# A minibinder against archaeal ribosomal protein S4

The target is archaeal ribosomal protein S4, an RNA-binding component of the small (30S) ribosomal subunit.

Target sequence: MKRKHKSYSRPKRPFDKARIEKEAGIKEEYGLKNKVEIWKADSRIKSIREKAKKLISSGHEKQKALFERLKKIGFKADSISDVLSLEKEDYLKRRLQTVVFKKRIARSPKHARQMIVHKKILVDGRVINSPSYIVPVEFEEKISVKTKPKAEKTREPEIKND

Starting minibinder, 72 residues: GIMMKFKKFLEKLKKDVRENGFEALAQADIKNFHWLDENSDDIDEKIFKKFDKQYKAAAEQLQKELEELAAQ

Co-folded model of the target and the binder:
């Protein structure tokens, strides 16, 4: 009857149950390793929105510079309103993992992650092994799969003696 | 633990930016994201929000420092 109550396990009403369930769905949909990847995306989008809010009263030059930068990485950014409408999913869609899946180089987001981590994906001729790499629009058509040379003769392992 | 590990990372980041200027500051977001990814198993949401707030404050301060030096 007198079973202990651990203070760190005190019951709480989860105000964020819907958010927690949505985050689990996003993690699954995008094949993410953990929720930190979602929180990073959310933090980045919030920073972009805050910058856009500050630019409402600023000069047109600063607004245009922001829009050009965002468009280069594939965001819809023709107005302050467009930028304020961005969400973390828009950021997640620009991850190399997501782009590799959408281009049908991989059959699933998890497969795309495995290909990238195992250094099978090239972006503009360079191996990119970070699933979270944000793909610029100009590099979208420069994503390819690493090809093994046919003339490669590396079957002879060299084992040195101790 | 993780709180001291982040403190050491952030101090290294600040030193790099102070030594190498705006180019290093431009790379800081990428370095912070990689650090968070490498340490994600030890980071819950509360810890993430604390680290994110600390990083953003540091980056803003570094931006101001570099702008003041450039204006001299």
């Amino acid at each position: 009857m007198k079973r202990k109550h651990k203070s760190y396990s005190r019951p709480k009403r989860p105000f964020d149950k819907a958010r927690i369930e949505k985050e689990a769905g996003i993690k699954e949909e995008y094949g993410l390793k953990n929720k930190v990847e979602i929180w990073k995306a959310d933090s980045r989008i919030k920073s972009i929105r805050e910058k856009a809010k500050k630019l409402i009263s600023s000069g047109h030059e600063k607004q245009k510079a922001l829009f050009e930068r965002l468009k280069k990485i594939g965001f819809k950014a023709d107005s302050i309103s467009d930028v304020l409408s961005l969400e973390k999913e828009d950021y997640l869609k620009r991850r190399l993992q997501t782009v590799v899946f959408k281009k049908r180089i991989a059959r699933s987001p998890k497969h795309a992650r495995q290909m990238i981590v195992h250094k099978k994906i090239l972006v503009d001729g360079r191996v990119i092994n970070s699933p979270s790499y944000i793909v610029p629009v100009e590099f979208e058509e420069k994503i390819s799969v690493k090809t093994k040379p046919k003339a490669e003769k590396t079957r002879e392992p060299e084992i040195k003696n101790d | 633990g993780i709180m001291m590990k982040f403190k050491k990372f952030l101090e290294k980041l600040k030193k790099d930016v102070r030594e190498n200027g705006f180019e290093a500051l431009a790379q800081a977001d990428i370095k912070n994201f990689h650090w968070l990814d490498e340490n994600s198993d030890d980071i819950d949401e509360k810890i993430f929000k604390k680290f994110d707030k600390q990083y953003k404050a540091a980056a803003e301060q570094l931006q101001k420092e570099l702008e003041e030096l450039a204006a001299q």

The site centres on a target helix carrying Val36, Glu37, Trp39, Lys40, Ser43, Arg44 and Ser47, with Arg19 and the loop residue Asn34 nearby. The binder meets it with helix 2, helix 3 and the loop between them. Nothing here is assayed: every structure and every effect on binding is a model's prediction. Each step modifies the running best and is compared with it.

## The connecting loop and helix 2

Step 1 is S40F, in the binder's loop, where Ser40 hydrogen-bonds to target Asn34 and rests against target Val36. Predicted binding is far weaker, and the starting design remains the running best. The model cannot place the variant with confidence. A phenyl ring cannot make serine's hydrogen bond, and it may also be too bulky here.

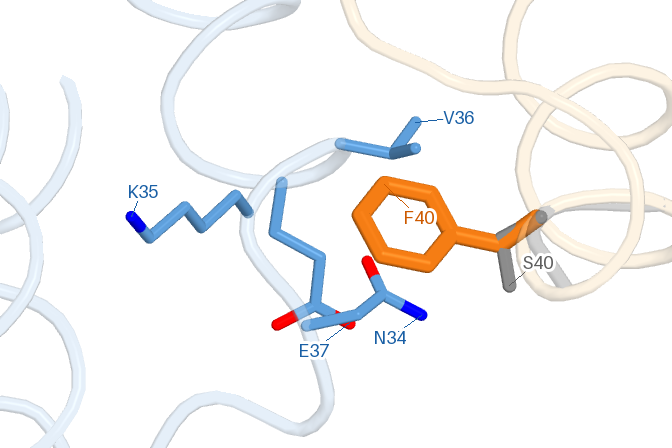
S40F overlaid on the earlier pose, with the old side chain gray, the new one orange and target Asn34, Lys35, Val36 and Glu37 blue. Each close-up shows one of several predicted models, with close polar atoms joined by dashes; the text goes by what most predictions agree on, which may be fewer bonds.

Step 2, D44Y, replaces a binder loop aspartate that only grazes target Trp39. The variant is far inferior by the score and is dropped. No reliable pose emerges, and so marginal a contact does not explain so large a loss. One possibility is that tyrosine disturbs the shape of the loop.

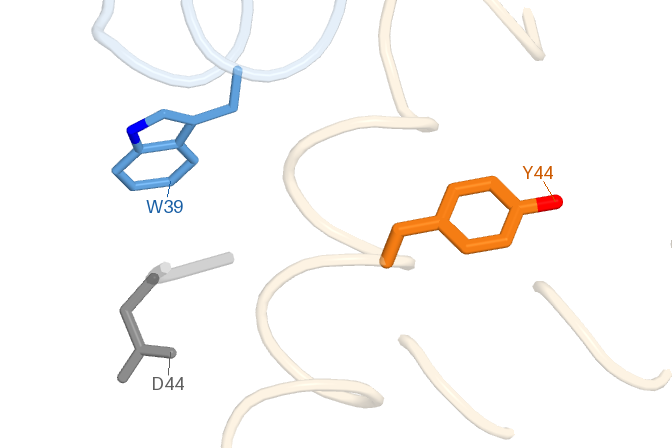
D44Y overlaid on the earlier pose, beside target Trp39.

Step 3 makes D29E in helix 2, where binder Asp29 forms a salt bridge with target Arg44. Predicted binding is improved, and the replacement is carried forward. Glu29 keeps the bridge and also lies against the arginine. Its extra methylene probably lets the same charge reach its partner more comfortably.

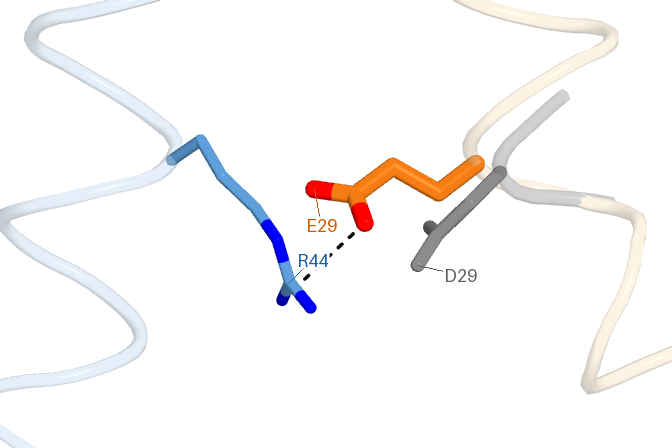
D29E with target Arg44.

Step 4 is F33D, one turn along helix 2, where binder Phe33 leans on target Lys40 and Arg44. This design is expected to be a stronger binder and becomes the running best. Asp33 still touches target Lys40, adds a backbone hydrogen bond with it and forms a salt bridge with Arg44. Elsewhere, binder Asp37 gains a hydrogen bond to target Ser132, and binder Asp52 a bridge to target Arg44. A small polar group seems to suit this basic patch better than an aromatic ring.

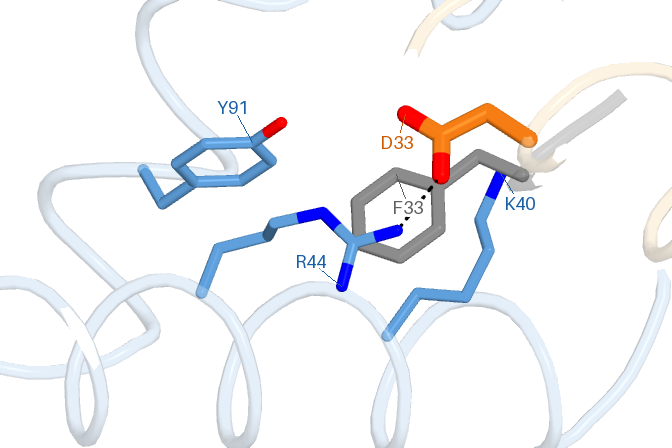
F33D with target Lys40, Arg44 and Tyr91.

Step 5, D33L+D37L, replaces two acids on helix 2. Binder Asp33 engages target Lys40 and Arg44, while binder Asp37 pairs with target Lys40, hydrogen-bonds to Ser132 and sits near the like-charged Glu37. Predicted binding is sharply reduced, so both aspartates stay. The variant has no dependable pose. Leucines would leave the target's charged groups without polar partners, though neither replacement can be blamed separately.

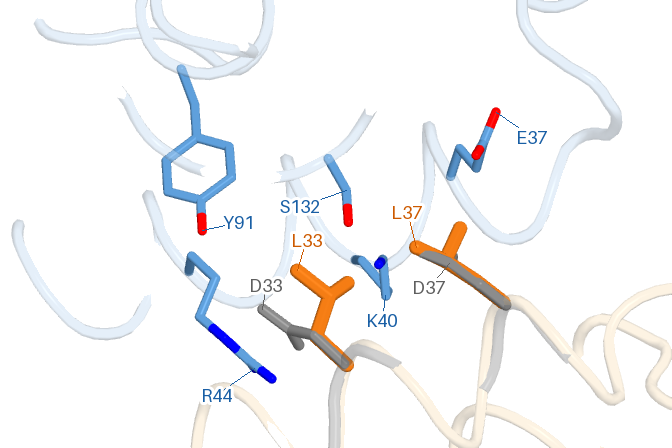
D33L+D37L overlaid on the earlier pose, with target Glu37, Lys40, Arg44 and Ser132.

Step 6 returns to the loop with S40G, removing the binder side chain that meets target Asn34 and Val36. The design is expected to be a much weaker binder and is set aside. Its placement is uncertain. Since glycine fares badly as phenylalanine does, bulk cannot be the whole explanation: both lack a polar side chain, and glycine may also loosen the loop.

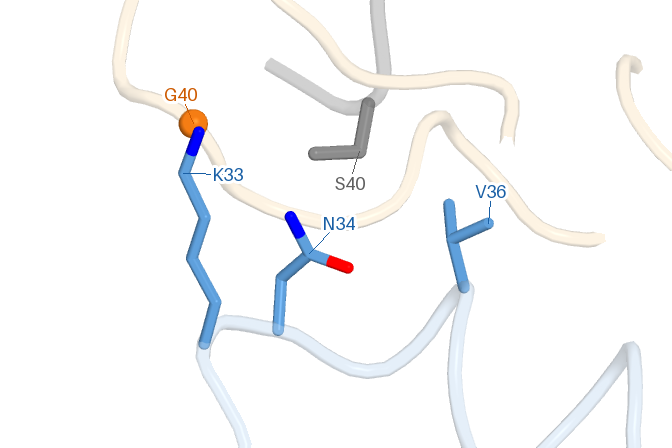
S40G overlaid on the earlier pose, with target Lys33, Asn34 and Val36.

Step 7 is D33Y, at the binder aspartate that touches target Lys40 and pairs with Arg44. By the score it is far inferior, and Asp33 is retained. Tyr33 only lies against target Lys40; the backbone hydrogen bond is gone, as are the bridges from binder positions 33 and 52 to target Arg44. Together with step 4, this suggests that aromatic rings fit poorly here.

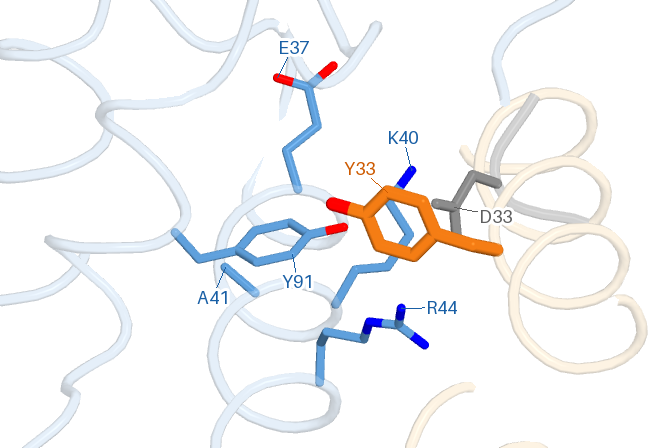
D33Y among target Glu37, Lys40, Ala41, Arg44 and Tyr91.

## Polar positions across both helices and the loop

Step 8, K46E, reverses a charge on helix 3, where binder Lys46 has no lasting contact with the target. Predicted binding is essentially unchanged, and the running best stands. Glu46 finds no steady partner either, which probably explains the indifference, although binder Asp33 no longer nestles against target Lys40.

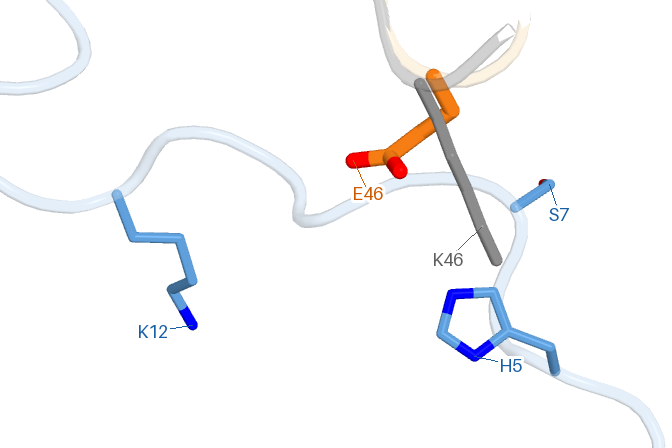
K46E with target His5, Ser7 and Lys12.

Step 9 is S40Q, again at the binder serine beside target Asn34 and Val36. The two designs are about level by the score, so serine stays. Gln40 touches target Lys33, Asn34, Val36 and Glu37, hydrogen-bonding to Asn34 and Glu37. The extra contacts bring no net gain. What serine and glutamine share, and phenylalanine and glycine lack, is a side chain that can hydrogen-bond, which may be what this position needs.

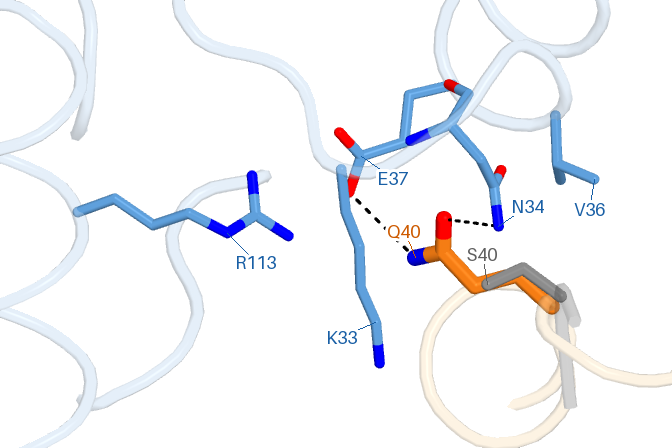
S40Q with target Lys33, Asn34, Val36, Glu37 and Arg113.

Step 10 makes D52H in helix 3, where binder Asp52 hydrogen-bonds to target Ser43 and pairs with target Arg44. Predicted binding is much weaker, and the replacement is discarded. His52 merely rests on Ser43, and binder Lys56 loses its hydrogen bonds to target Ser43 and Ser47. The larger ring plausibly disrupts this whole polar network.

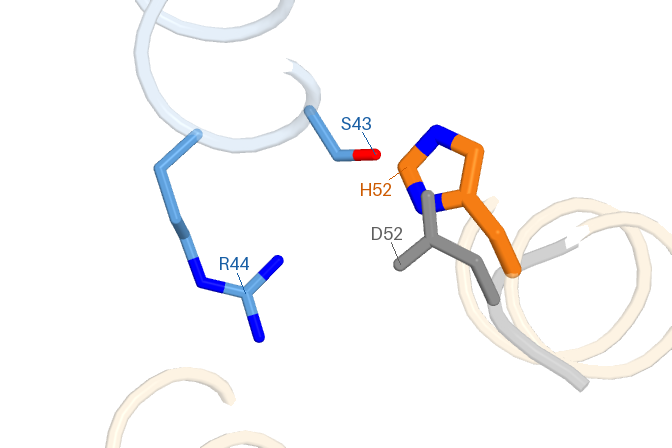
D52H with target Ser43 and Arg44.

Step 11, D41G+D44E, alters two binder loop residues at the fringe of the site: Asp41 brushes target Lys33 and Asn34, and Asp44 skims target Trp39. Predicted binding is about the same, and neither replacement is kept. Gly41 makes a backbone hydrogen bond to target Asn34, while Glu44 still hardly reaches Trp39. Neither aspartate appears essential, though opposing effects could cancel.

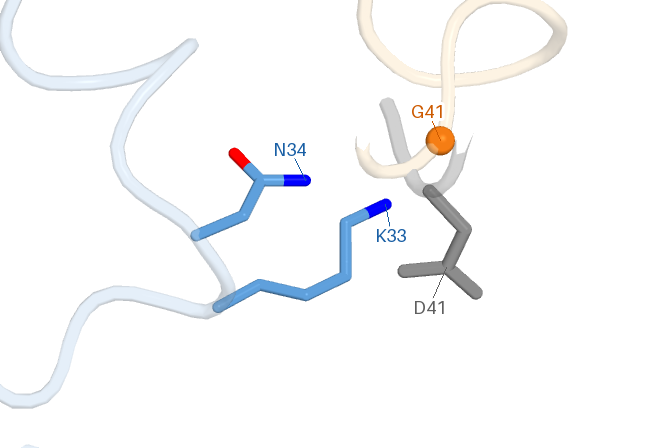
D41G with target Lys33 and Asn34.

Step 12 is D33Q, putting a neutral amide in place of the binder acid that contacts target Lys40 and Arg44. The variant is expected to bind about as well, and the running best keeps Asp33. Gln33 only lies against target Lys40, and binder Asp52 loses its bridge to target Arg44. Tyrosine loses the same contacts and fares far worse, so those bridges cannot explain the ranking. A polar side chain without a bulky ring probably matters more here than charge.

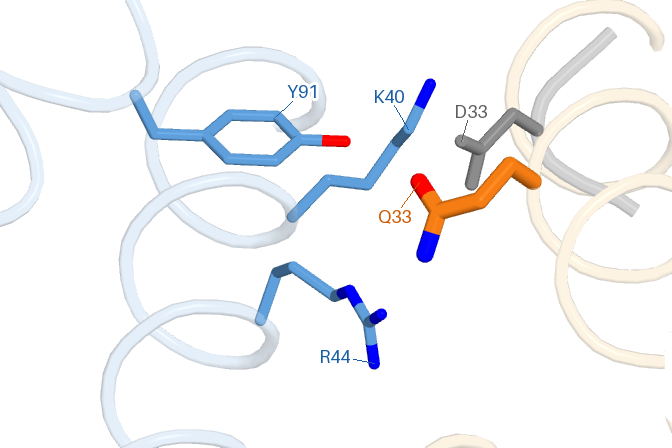
D33Q with target Lys40, Arg44 and Tyr91.

## Around target Val36 and Trp39

Step 13 is D37I+I43S. Binder Asp37 bonds with target Lys40 and Ser132, and binder Ile43, in the loop, sits against target Val36. Predicted binding is greatly reduced, and the pair is rejected. The model settles on no trustworthy pose. The cause could be the lost polar bonds, the lost hydrophobic contact or both. Steps 5 and 13 both cast suspicion on a nonpolar residue at binder position 37, but neither isolates it.

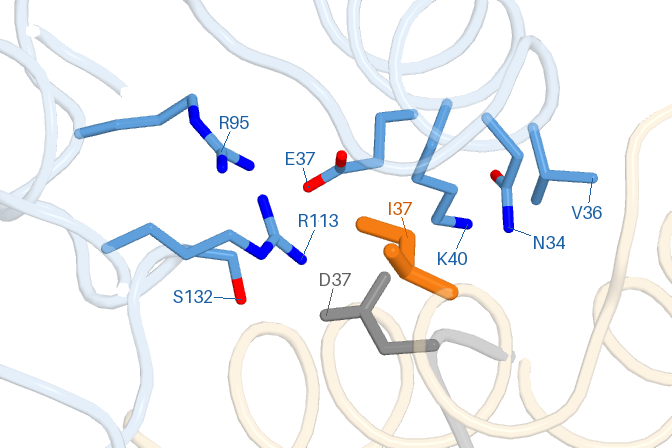
D37I with target Asn34, Glu37, Lys40, Arg113 and Ser132.

Step 14, F48I, changes the helix 3 phenylalanine that lies across target Trp39, Lys40 and Ser43. The result is far inferior by the score, so binder Phe48 stays. No convincing complex is predicted. Isoleucine is hydrophobic too, but its shorter, branched side chain probably cannot cover the same surface as a flat ring.

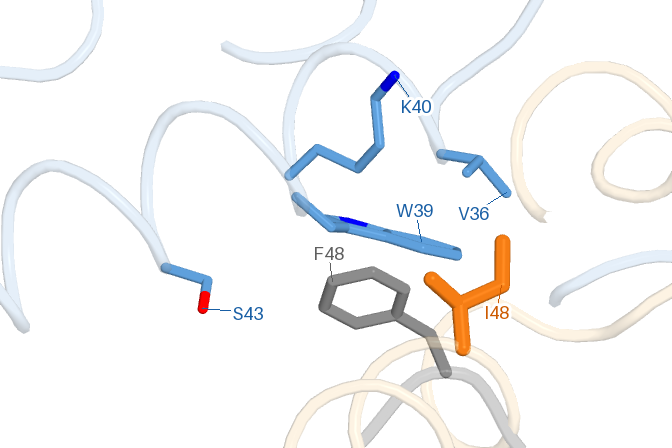
F48I overlaid on the earlier pose, with target Val36, Trp39, Lys40 and Ser43.

Step 15 tries F48E, placing an acid where that binder ring meets target Trp39, Lys40 and Ser43. This variant is expected to be a far weaker binder and is not kept. It too lacks a reliable pose. Any attraction to target Lys40 apparently fails to repay the loss of the ring and the cost of burying a charge.

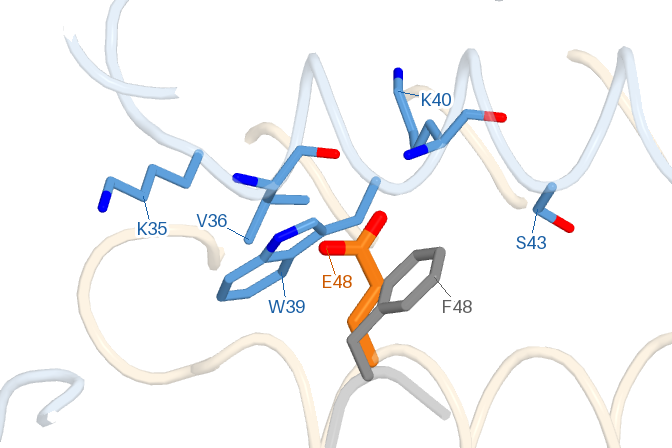
F48E overlaid on the earlier pose, with target Lys35, Val36, Trp39, Lys40 and Ser43.

Step 16 is D44N+E45R. Binder Asp44 only skirts target Trp39, while binder Glu45, in helix 3, rests on that ring and forms a salt bridge with target Arg19. Predicted binding is stronger, and both replacements join the running best. Asn44 remains peripheral, and Arg45 lies against target Trp39 and Arg19 despite the like charge. On helix 2, binder Glu29 and Asp33 gain bridges to target Lys40, and Asp33 a hydrogen bond to target Ser132. In exchange, both give up some packing and Asp33 its backbone hydrogen bond. Arginine's flat guanidinium group can stack on tryptophan or another arginine, which may help reseat the binder, but neither replacement is tested alone.

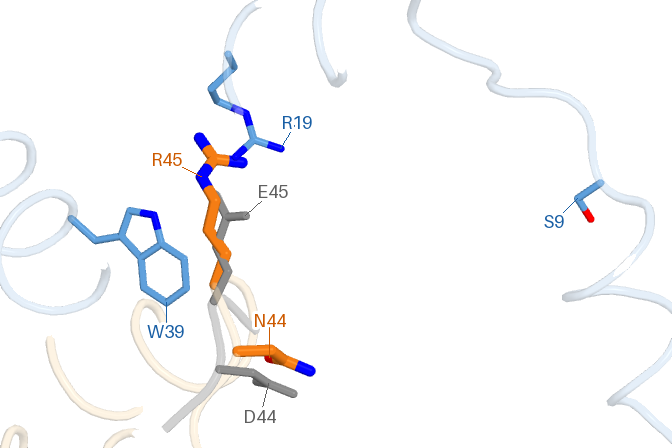
D44N+E45R with target Ser9, Arg19 and Trp39.

## The whole interface

The best design of the series carries D29E+F33D+D44N+E45R. Its predicted binding is far stronger than that of the start, and its interface is modelled with confidence.

Final sequence: GIMMKFKKFLEKLKKDVRENGFEALAQAEIKNDHWLDENSDDINRKIFKKFDKQYKAAAEQLQKELEELAAQ

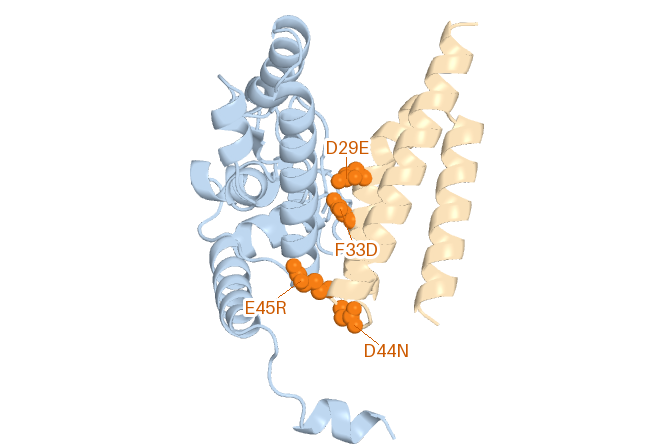
The final complex, with the target pale blue, the binder pale orange and side chains that differ from the start as orange spheres.

The predictions favor a polar, largely acidic face on binder helix 2. Glutamate at position 29 reaches target Lys40 and Arg44, and position 33 does best with aspartate or glutamine. Binder Asp37, which ends up bonded to target Asn34 and Arg113, looks worth keeping, although it is only ever replaced alongside another residue.

On helix 3, they favor binder Phe48 spread over target Val36, Trp39, Lys40 and Ser43. Binder Asp52 engages target Ser43 and Arg44, with binder Lys56 hydrogen-bonding to target Ser43 and Ser47. In and beside the loop, they favor serine or glutamine at binder position 40, next to target Asn34, and the combination of binder Asn44 and Arg45 near target Trp39. Binder positions 41 and 46 appear more tolerant.

The choices to avoid in the binder, by these predictions, are aromatic rings at 33, 40 or 44, glycine at 40, histidine at 52, isoleucine or glutamate at 48, and the pairs D33L+D37L and D37I+I43S.